# A nanobody at the surface of a cyanobacterial PIN domain

The starting design was a nanobody (VHH) modelled against a PIN domain-containing protein from Cyanophyceae.

Target sequence: MTIPLRCVVDTSVCIKYFISDPLTSKVNQLFDHLANPQTEMFVPDLFYIECANALWKYVRARMYTGAEVQADLATLKAFPLRVVSTADLMADAVAIALNYGISAYDGSM

Starting nanobody: QLQLVESGGGLVQAGGSMRLSCAASRNIDHFMVGWHRQAPGKQRELVAKIGDEKTSYADSVKGRFTISRDNTKNTVYLQMNSLKVEDTAVYYCAALHEDEDEAYWGQGTQVTVSS

Predicted complex (target, then binder):
Amino acid sequence: MTIPLRCVVDTSVCIKYFISDPLTSKVNQLFDHLANPQTEMFVPDLFYIECANALWKYVRARMYTGAEVQADLATLKAFPLRVVSTADLMADAVAIALNYGISAYDGSM
Amino acid sequence: QLQLVESGGGLVQAGGSMRLSCAASRNIDHFMVGWHRQAPGKQRELVAKIGDEKTSYADSVKGRFTISRDNTKNTVYLQMNSLKVEDTAVYYCAALHEDEDEAYWGQGTQVTVSS
């Protein structure tokens, strides 16, 4: 029995799920952990707005459509992500930074 | 400081095939690269795009056009099959770095499909 994954995901990691990058395969593996209902994946309270803004940059550069942004945000919202306040995230940051510095694939808490 | 040079355009009969190349002046890792086209009197439209591996196409070209990239040659290709007169346009290559706000553009290459 493996230890469930517990991690924090920010905008830069999430963008690589939608915008193909050399790290996309690792990001896909990270998000595949969401199939395990014991996985706890946390995002900060401004996460969705920041993701929208990052994707909208691609629309402004004529490399993405507004419909593609809407579809990507809908996919993102369908993930069982837990929103935490910035203040609560700071309280957890010491524990998560110790694990985050090790790697999301360690799954330690 | 990225320069893009398109090549491979020209005259082709309807139903024919053509391959466009977009040569970049340096490494295109971390770039999303796209092909756009502009027909006379129309707005420039995104036709196909490729990130590292993921591709996307406009509905008007799905199944007929294929975008690919060879990072060892800093080159992106557009294979165009089953060409129609409606595909006649100037084709532009564009590349956007993940850390930048504006895309780089090539000068374009003319594709003319005759009936």

Nothing here was measured: every structure was computed, and every binding outcome was inferred from those structures. Residues are numbered sequentially along each chain, without an antibody numbering scheme.

The nanobody straddled two patches. At the target's Ile19–Pro22 loop, CDR1 supplied His30 and Met32, while CDR2 residues Asp52 and Glu53 made backbone hydrogen bonds to target Ser20. Along the target's Lys57–Tyr64 stretch, CDR3 met the end of a helix, and binder His36, Arg44, Leu46 and Lys49 met the following loop.

## Around the target's Ser20 loop

In the first mutant, Glu98→Tyr in CDR3, the predicted interaction with the target was strengthened. Glutamate had held a negative charge near target Asp21. Tyrosine instead rested against target Asp21 and Pro22, keeping the backbone hydrogen bond to target Lys57, and binder Asp101 gained a salt bridge to that lysine. Relief of repulsion and added packing probably both helped. This became the working design.

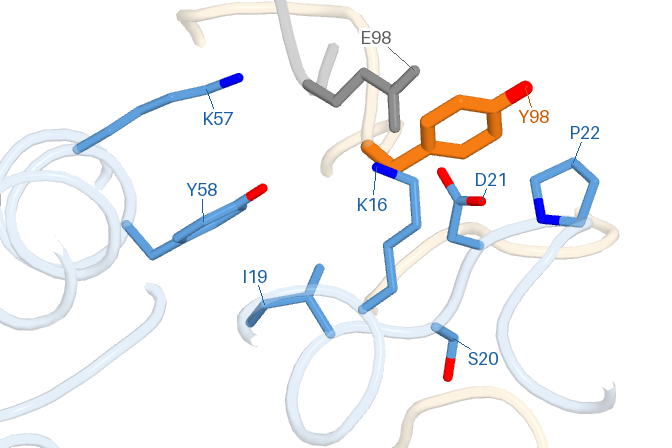
Glu98→Tyr near target Asp21, Pro22 and Lys57, with the old side chain gray, the new one orange and target residues blue. Here and below, any dashes link polar atoms that lie close in one sampled model; some don't hold up in repeat predictions, and the text doesn't count them.

When Asp52→Gly was introduced in CDR2, the computed verdict for binding was improvement. Aspartate had leaned on target Ser20 and bonded to it through the binder's backbone. Glycine formed a hydrogen bond directly between the two backbones, while binder His30 gained a bond to target Asp21 and contact with target Leu23. Losing the side chain may have let the loops fit more closely. The working design now carried Tyr98 and Gly52.

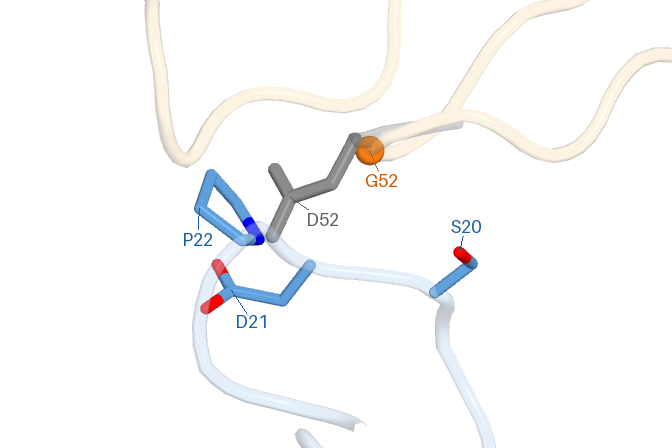
Asp52→Gly beside target Ser20, Asp21 and Pro22, with the old binder laid onto the new pose.

In the presence of Gly52→Gln, modelled binding appeared greatly diminished. Glutamine kept the bond between backbones and added contact with target Ser20, Asp21 and Pro22, but binder Gly51 lost its bond to Ser20 and binder His30 left target Leu23. Like aspartate, it may have crowded the loop. Gly52 stayed.

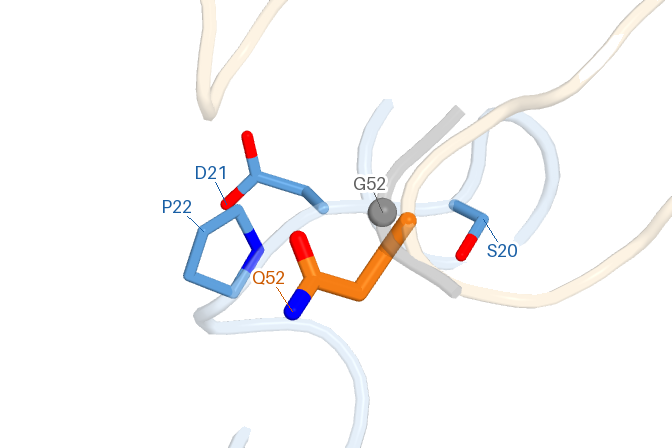
Gly52→Gln beside target Ser20, Asp21 and Pro22.

## Along CDR2

In the Lys49→Pro mutant, the predicted interaction was weakened. Lysine had lain against target Met63 and hydrogen-bonded to its backbone, whereas proline made no consistent target contact. Proline has neither lysine's reach nor its hydrogen-bond donor, and may also have strained the binder's strand. Lys49 was retained.

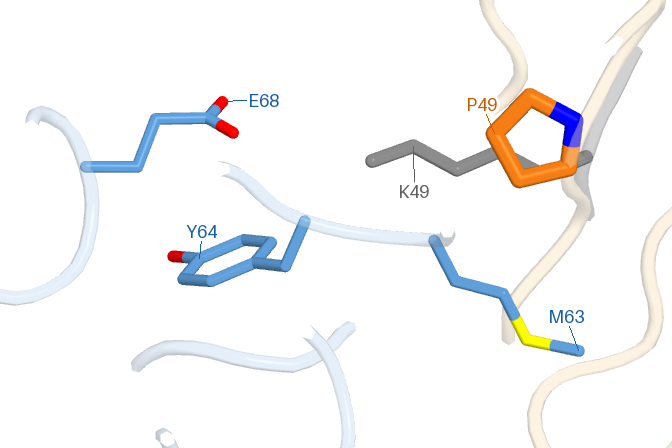
Lys49→Pro with target Met63, Tyr64 and Glu68.

With Glu53→Thr introduced, the computed verdict was essentially no change. Glutamate had only grazed target Ser20. In the mutant, the binder's backbone at positions 52, 53 and 54 bonded to that serine, while the bond from binder Gly51 disappeared. The rearrangement seemed an even trade, and it was not carried forward.

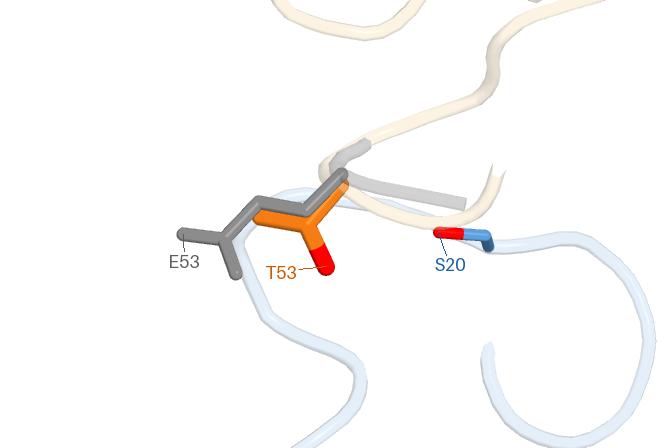
Glu53→Thr beside target Ser20.

## CDR3 and the target's helices

With Tyr98→Lys present, predicted binding appeared sharply diminished. In the working design, which by now included Gly52, the tyrosine lay against target Ser12, Ile15 and Tyr58. Lysine gave up those contacts and the backbone bond to Tyr58, lying beside target Asp21 instead. A flexible, charged chain was probably a poor substitute for a broad ring, and the edit was dropped.

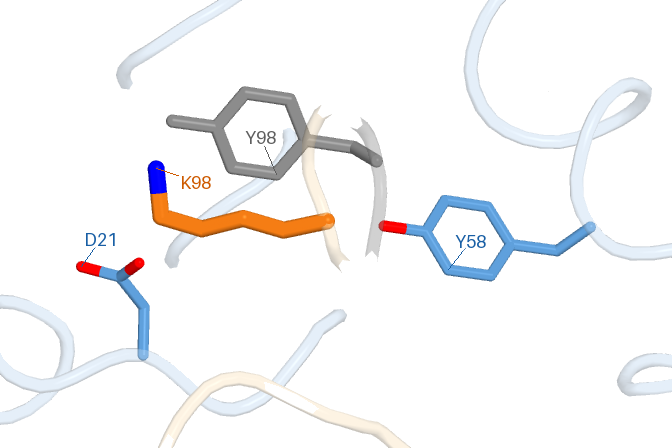
Tyr98→Lys with target Asp21 and Tyr58, the old binder laid onto the new pose.

In the Asp99→Glu mutant, the modelled interaction was preserved. Both acids merely brushed target Lys57, so lengthening the side chain while keeping its charge apparently mattered little. The working design kept Asp99.

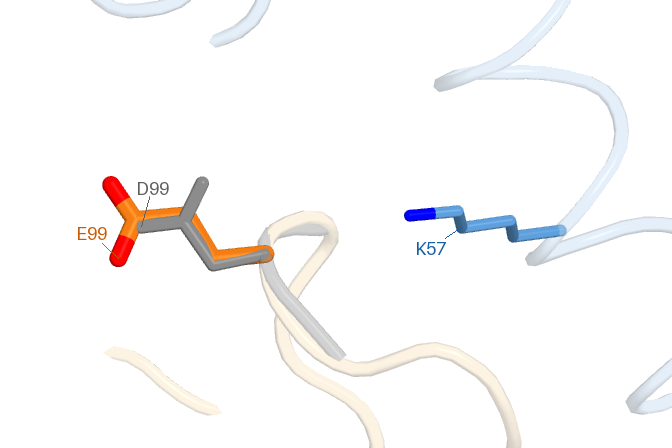
Asp99→Glu near target Lys57.

## Facing target Met63 and Ser20

When Gly34→Gln was introduced in CDR1, the predicted verdict was severe impairment. Glycine had scarcely reached target Met63, while glutamine pressed against it and bonded to its backbone. However, binder His30 lost packing against target Asp21 and Leu23, and binder His36 lost it against target Arg62. Making room for glutamine may have unsettled the wider interface. Gly34 stayed.

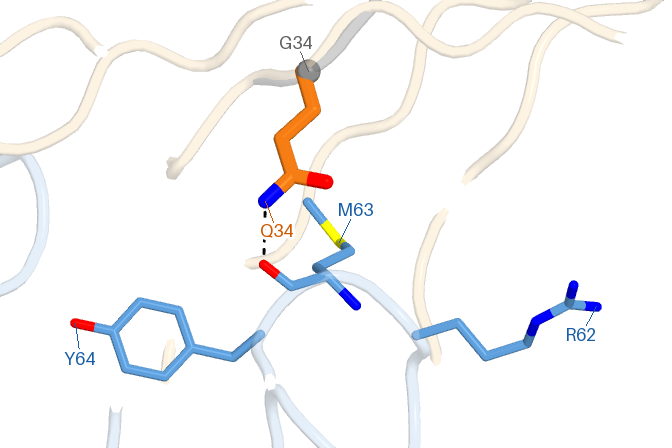
Gly34→Gln with target Arg62, Met63 and Tyr64, the old binder laid onto the new pose.

In the presence of Glu53→Ile in CDR2, computed binding appeared diminished. As with threonine, a glancing contact with target Ser20 became a backbone hydrogen bond, and binder Gly51 lost its own. This time binder His30 also parted from target Leu23, which may have contributed. Isoleucine found no packing partner for its hydrophobic side chain and was not kept.

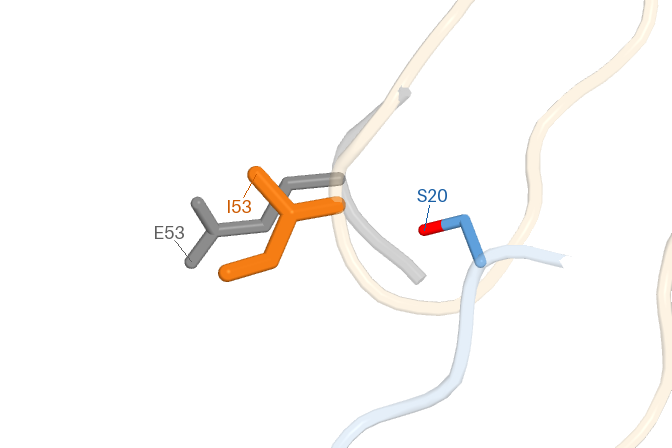
Glu53→Ile beside target Ser20.

## CDR3 beside target Tyr58

In the Tyr98→Arg mutant, the predicted interaction was greatly weakened. Arginine formed a salt bridge with target Asp21 but abandoned the ring's contacts with target Ser12, Ile15 and Tyr58. Binder His30 also lost its hold on Asp21. Pairing charges apparently could not repay those losses, so tyrosine remained.

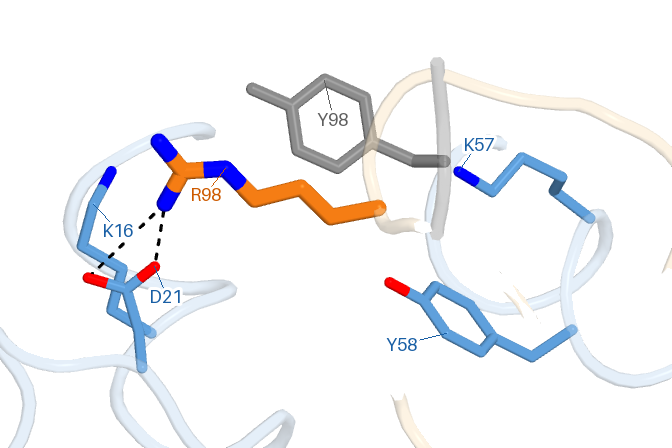
Tyr98→Arg with target Lys16, Asp21, Lys57 and Tyr58, the old binder laid onto the new pose.

With Tyr98→Asp introduced, the computed verdict was severe impairment. Aspartate made a salt bridge to target Lys16, but sat near the like charge of target Asp21 and lost the ring's packing. Since both positive and negative residues had fared poorly here, the missing ring seemed more important than the sign of the charge. The edit was discarded.

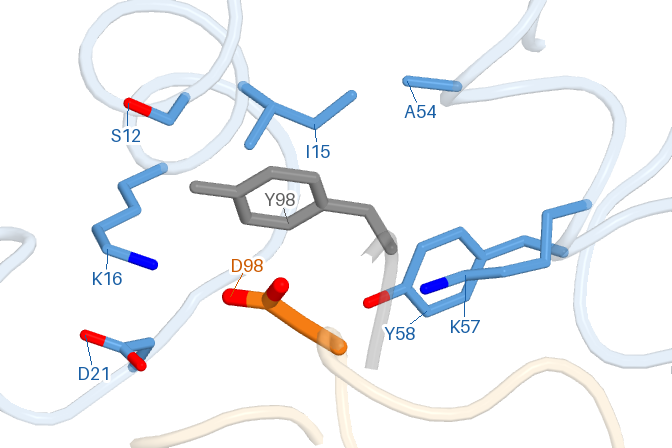
Tyr98→Asp among target Ser12, Ile15, Lys16, Asp21 and Tyr58.

With His97→Val present, modelled binding appeared diminished. Each residue made only marginal contact with target Tyr58, and the contacts did not explain the decline. The working design kept His97.

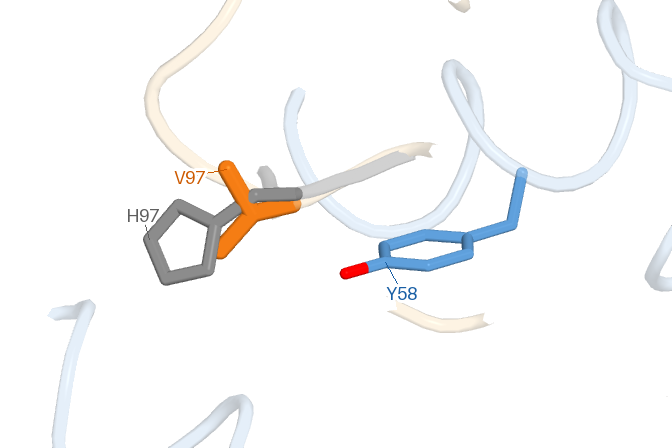
His97→Val near target Tyr58.

In the Tyr98→Phe mutant, the predicted interaction was preserved. Phenylalanine reproduced tyrosine's packing against target Ser12, Ile15 and Tyr58, and its backbone bonds to target Lys57 and Tyr58. Because this edit removed only the hydroxyl, it suggested that the aromatic ring did most of the work. Tyr98 stayed in the working design.

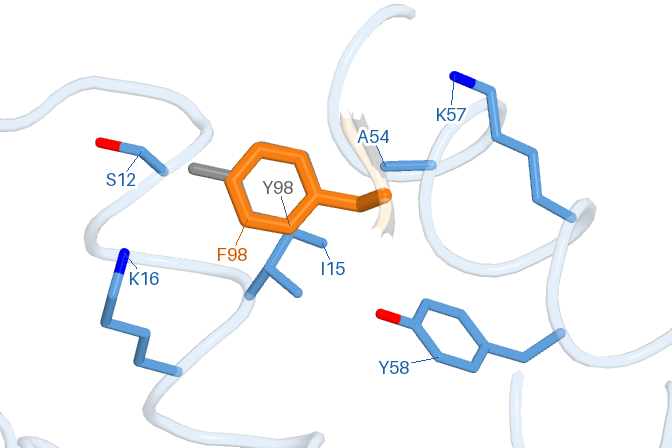
Tyr98→Phe among target Ser12, Ile15, Lys57 and Tyr58.

## CDR1 and CDR2 against the target's loops

When Glu53→His was introduced, the computed verdict was impairment. Where glutamate had skimmed target Ser20, the backbones of binder His53 and Gly52 now bonded to it, and binder Gly51 let go. Threonine had caused a similar exchange without penalty, so these contacts did not account for the result. Glu53 was retained.

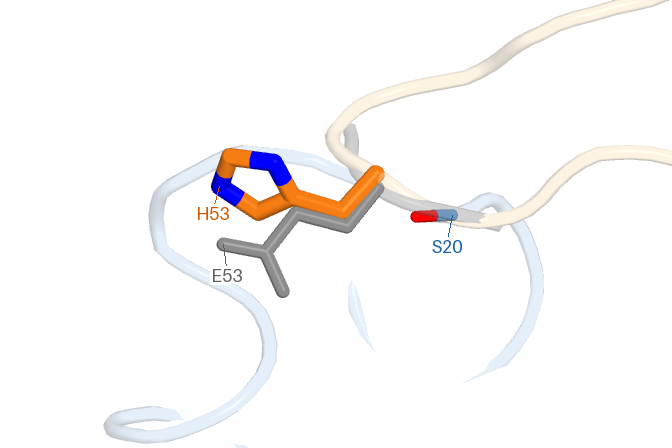
Glu53→His beside target Ser20.

In the presence of Gly34→Lys, predicted binding appeared greatly diminished. Glycine had sat at the edge of target Met63, but the mutant could not be placed reliably on the target, leaving no new contacts to interpret. Together with glutamine, this suggested too little room for a long side chain. The edit was dropped.

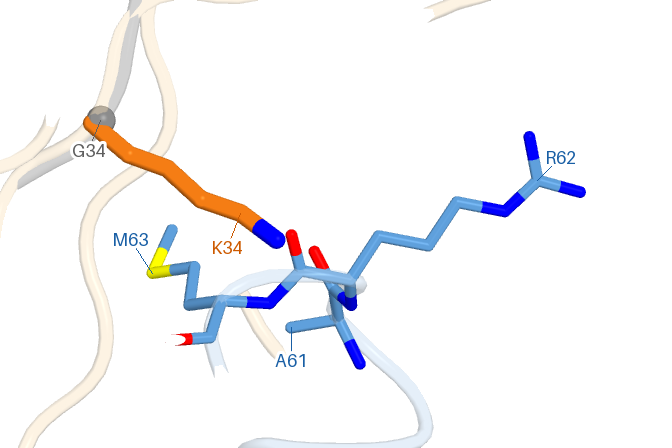
Gly34→Lys with target Ala61, Arg62 and Met63, the mutant laid onto the earlier design's pose.

In the Gly51→Ile mutant, the modelled interaction was greatly weakened. Glycine's backbone bond to target Ser20 gave way to side-chain contacts with target Ile19 and Tyr64, and the nanobody shifted. Binder His30 lost its bond to target Asp21, and binder Lys49 its packing against target Met63. The bulky, branched side chain probably forced a less favorable seating, and it was not kept.

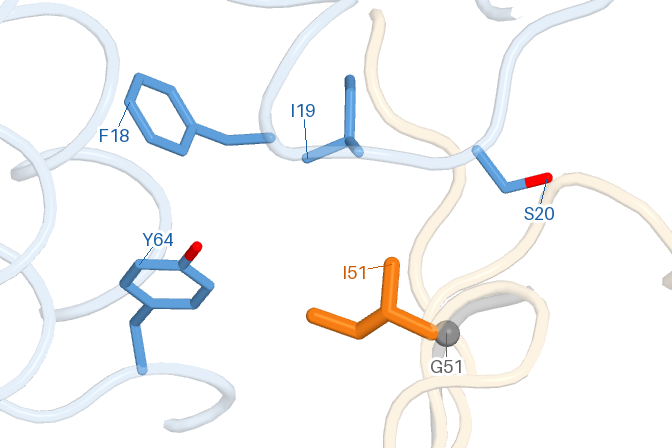
Gly51→Ile with target Phe18, Ile19, Ser20 and Tyr64, the old binder laid onto the new pose.

With Gly51→Ser introduced, the predicted verdict was improvement. Serine kept glycine's backbone bond to target Ser20, nestled against that residue and added a side-chain hydrogen bond to its backbone. Binder Leu46 also gained contact with target Met63. Serine was apparently small enough to offer a hydroxyl without displacing the loop. Ser51 joined the working design.

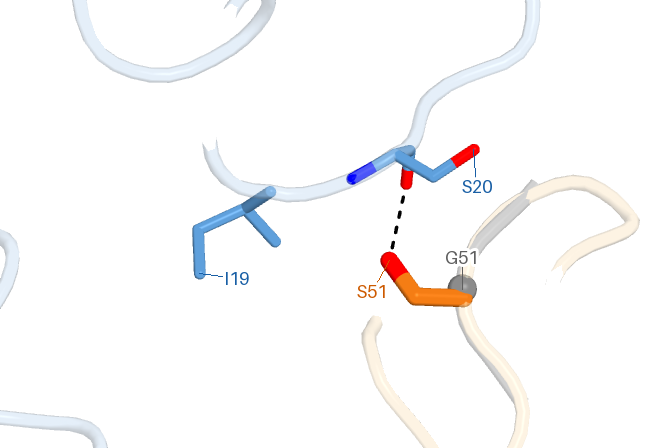
Gly51→Ser beside target Ile19 and Ser20.

## CDR3 beside target Lys57

With Glu100→Asp present, computed binding appeared unaffected. Both residues bonded to target Lys57 through their backbone, which plausibly made side-chain length unimportant. The working design kept Glu100.

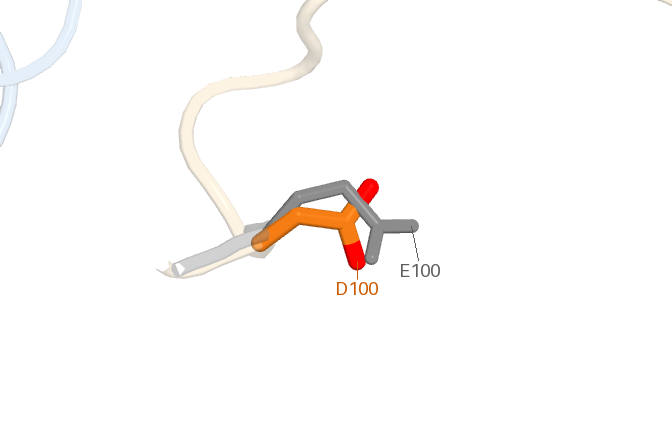
Glu100→Asp, with no target residue close enough to be drawn.

## The whole interface

The best design combined Glu98→Tyr, Asp52→Gly and Gly51→Ser. It was predicted to bind far better than the starting nanobody, and its interface was modelled with confidence.

Final nanobody: QLQLVESGGGLVQAGGSMRLSCAASRNIDHFMVGWHRQAPGKQRELVAKISGEKTSYADSVKGRFTISRDNTKNTVYLQMNSLKVEDTAVYYCAALHYDEDEAYWGQGTQVTVSS

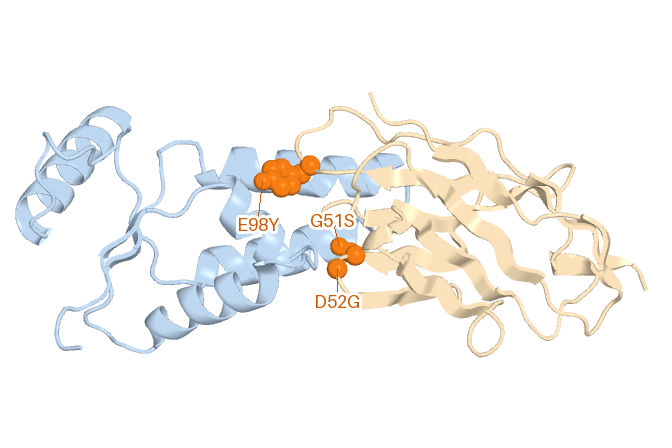
The final complex, with the target pale blue, the binder pale orange and the side chains that differ from the start as orange spheres.

The predictions favored an aromatic ring, tyrosine or phenylalanine, at binder position 98, against target Ser12, Ile15 and Tyr58. At target Ser20 they favored small binder residues able to approach its backbone: serine at 51 and glycine at 52. Near target Met63 they preferred the binder's Lys49 for its reach and Gly34, probably for the room it left. Binder His30 was never edited, but its contacts with target Asp21 and Leu23 were often lost in poorer mutants.

Swapping one acid for the other at binder position 99 or 100 was tolerated, as was threonine at 53. The predictions disfavored charge at 98, bulk at 34, 51 or 52, proline at 49, valine at 97, and isoleucine or histidine at 53. Above all, they favored edits that suited the wider interface, since a new salt bridge or hydrogen bond often failed to make up for packing lost elsewhere.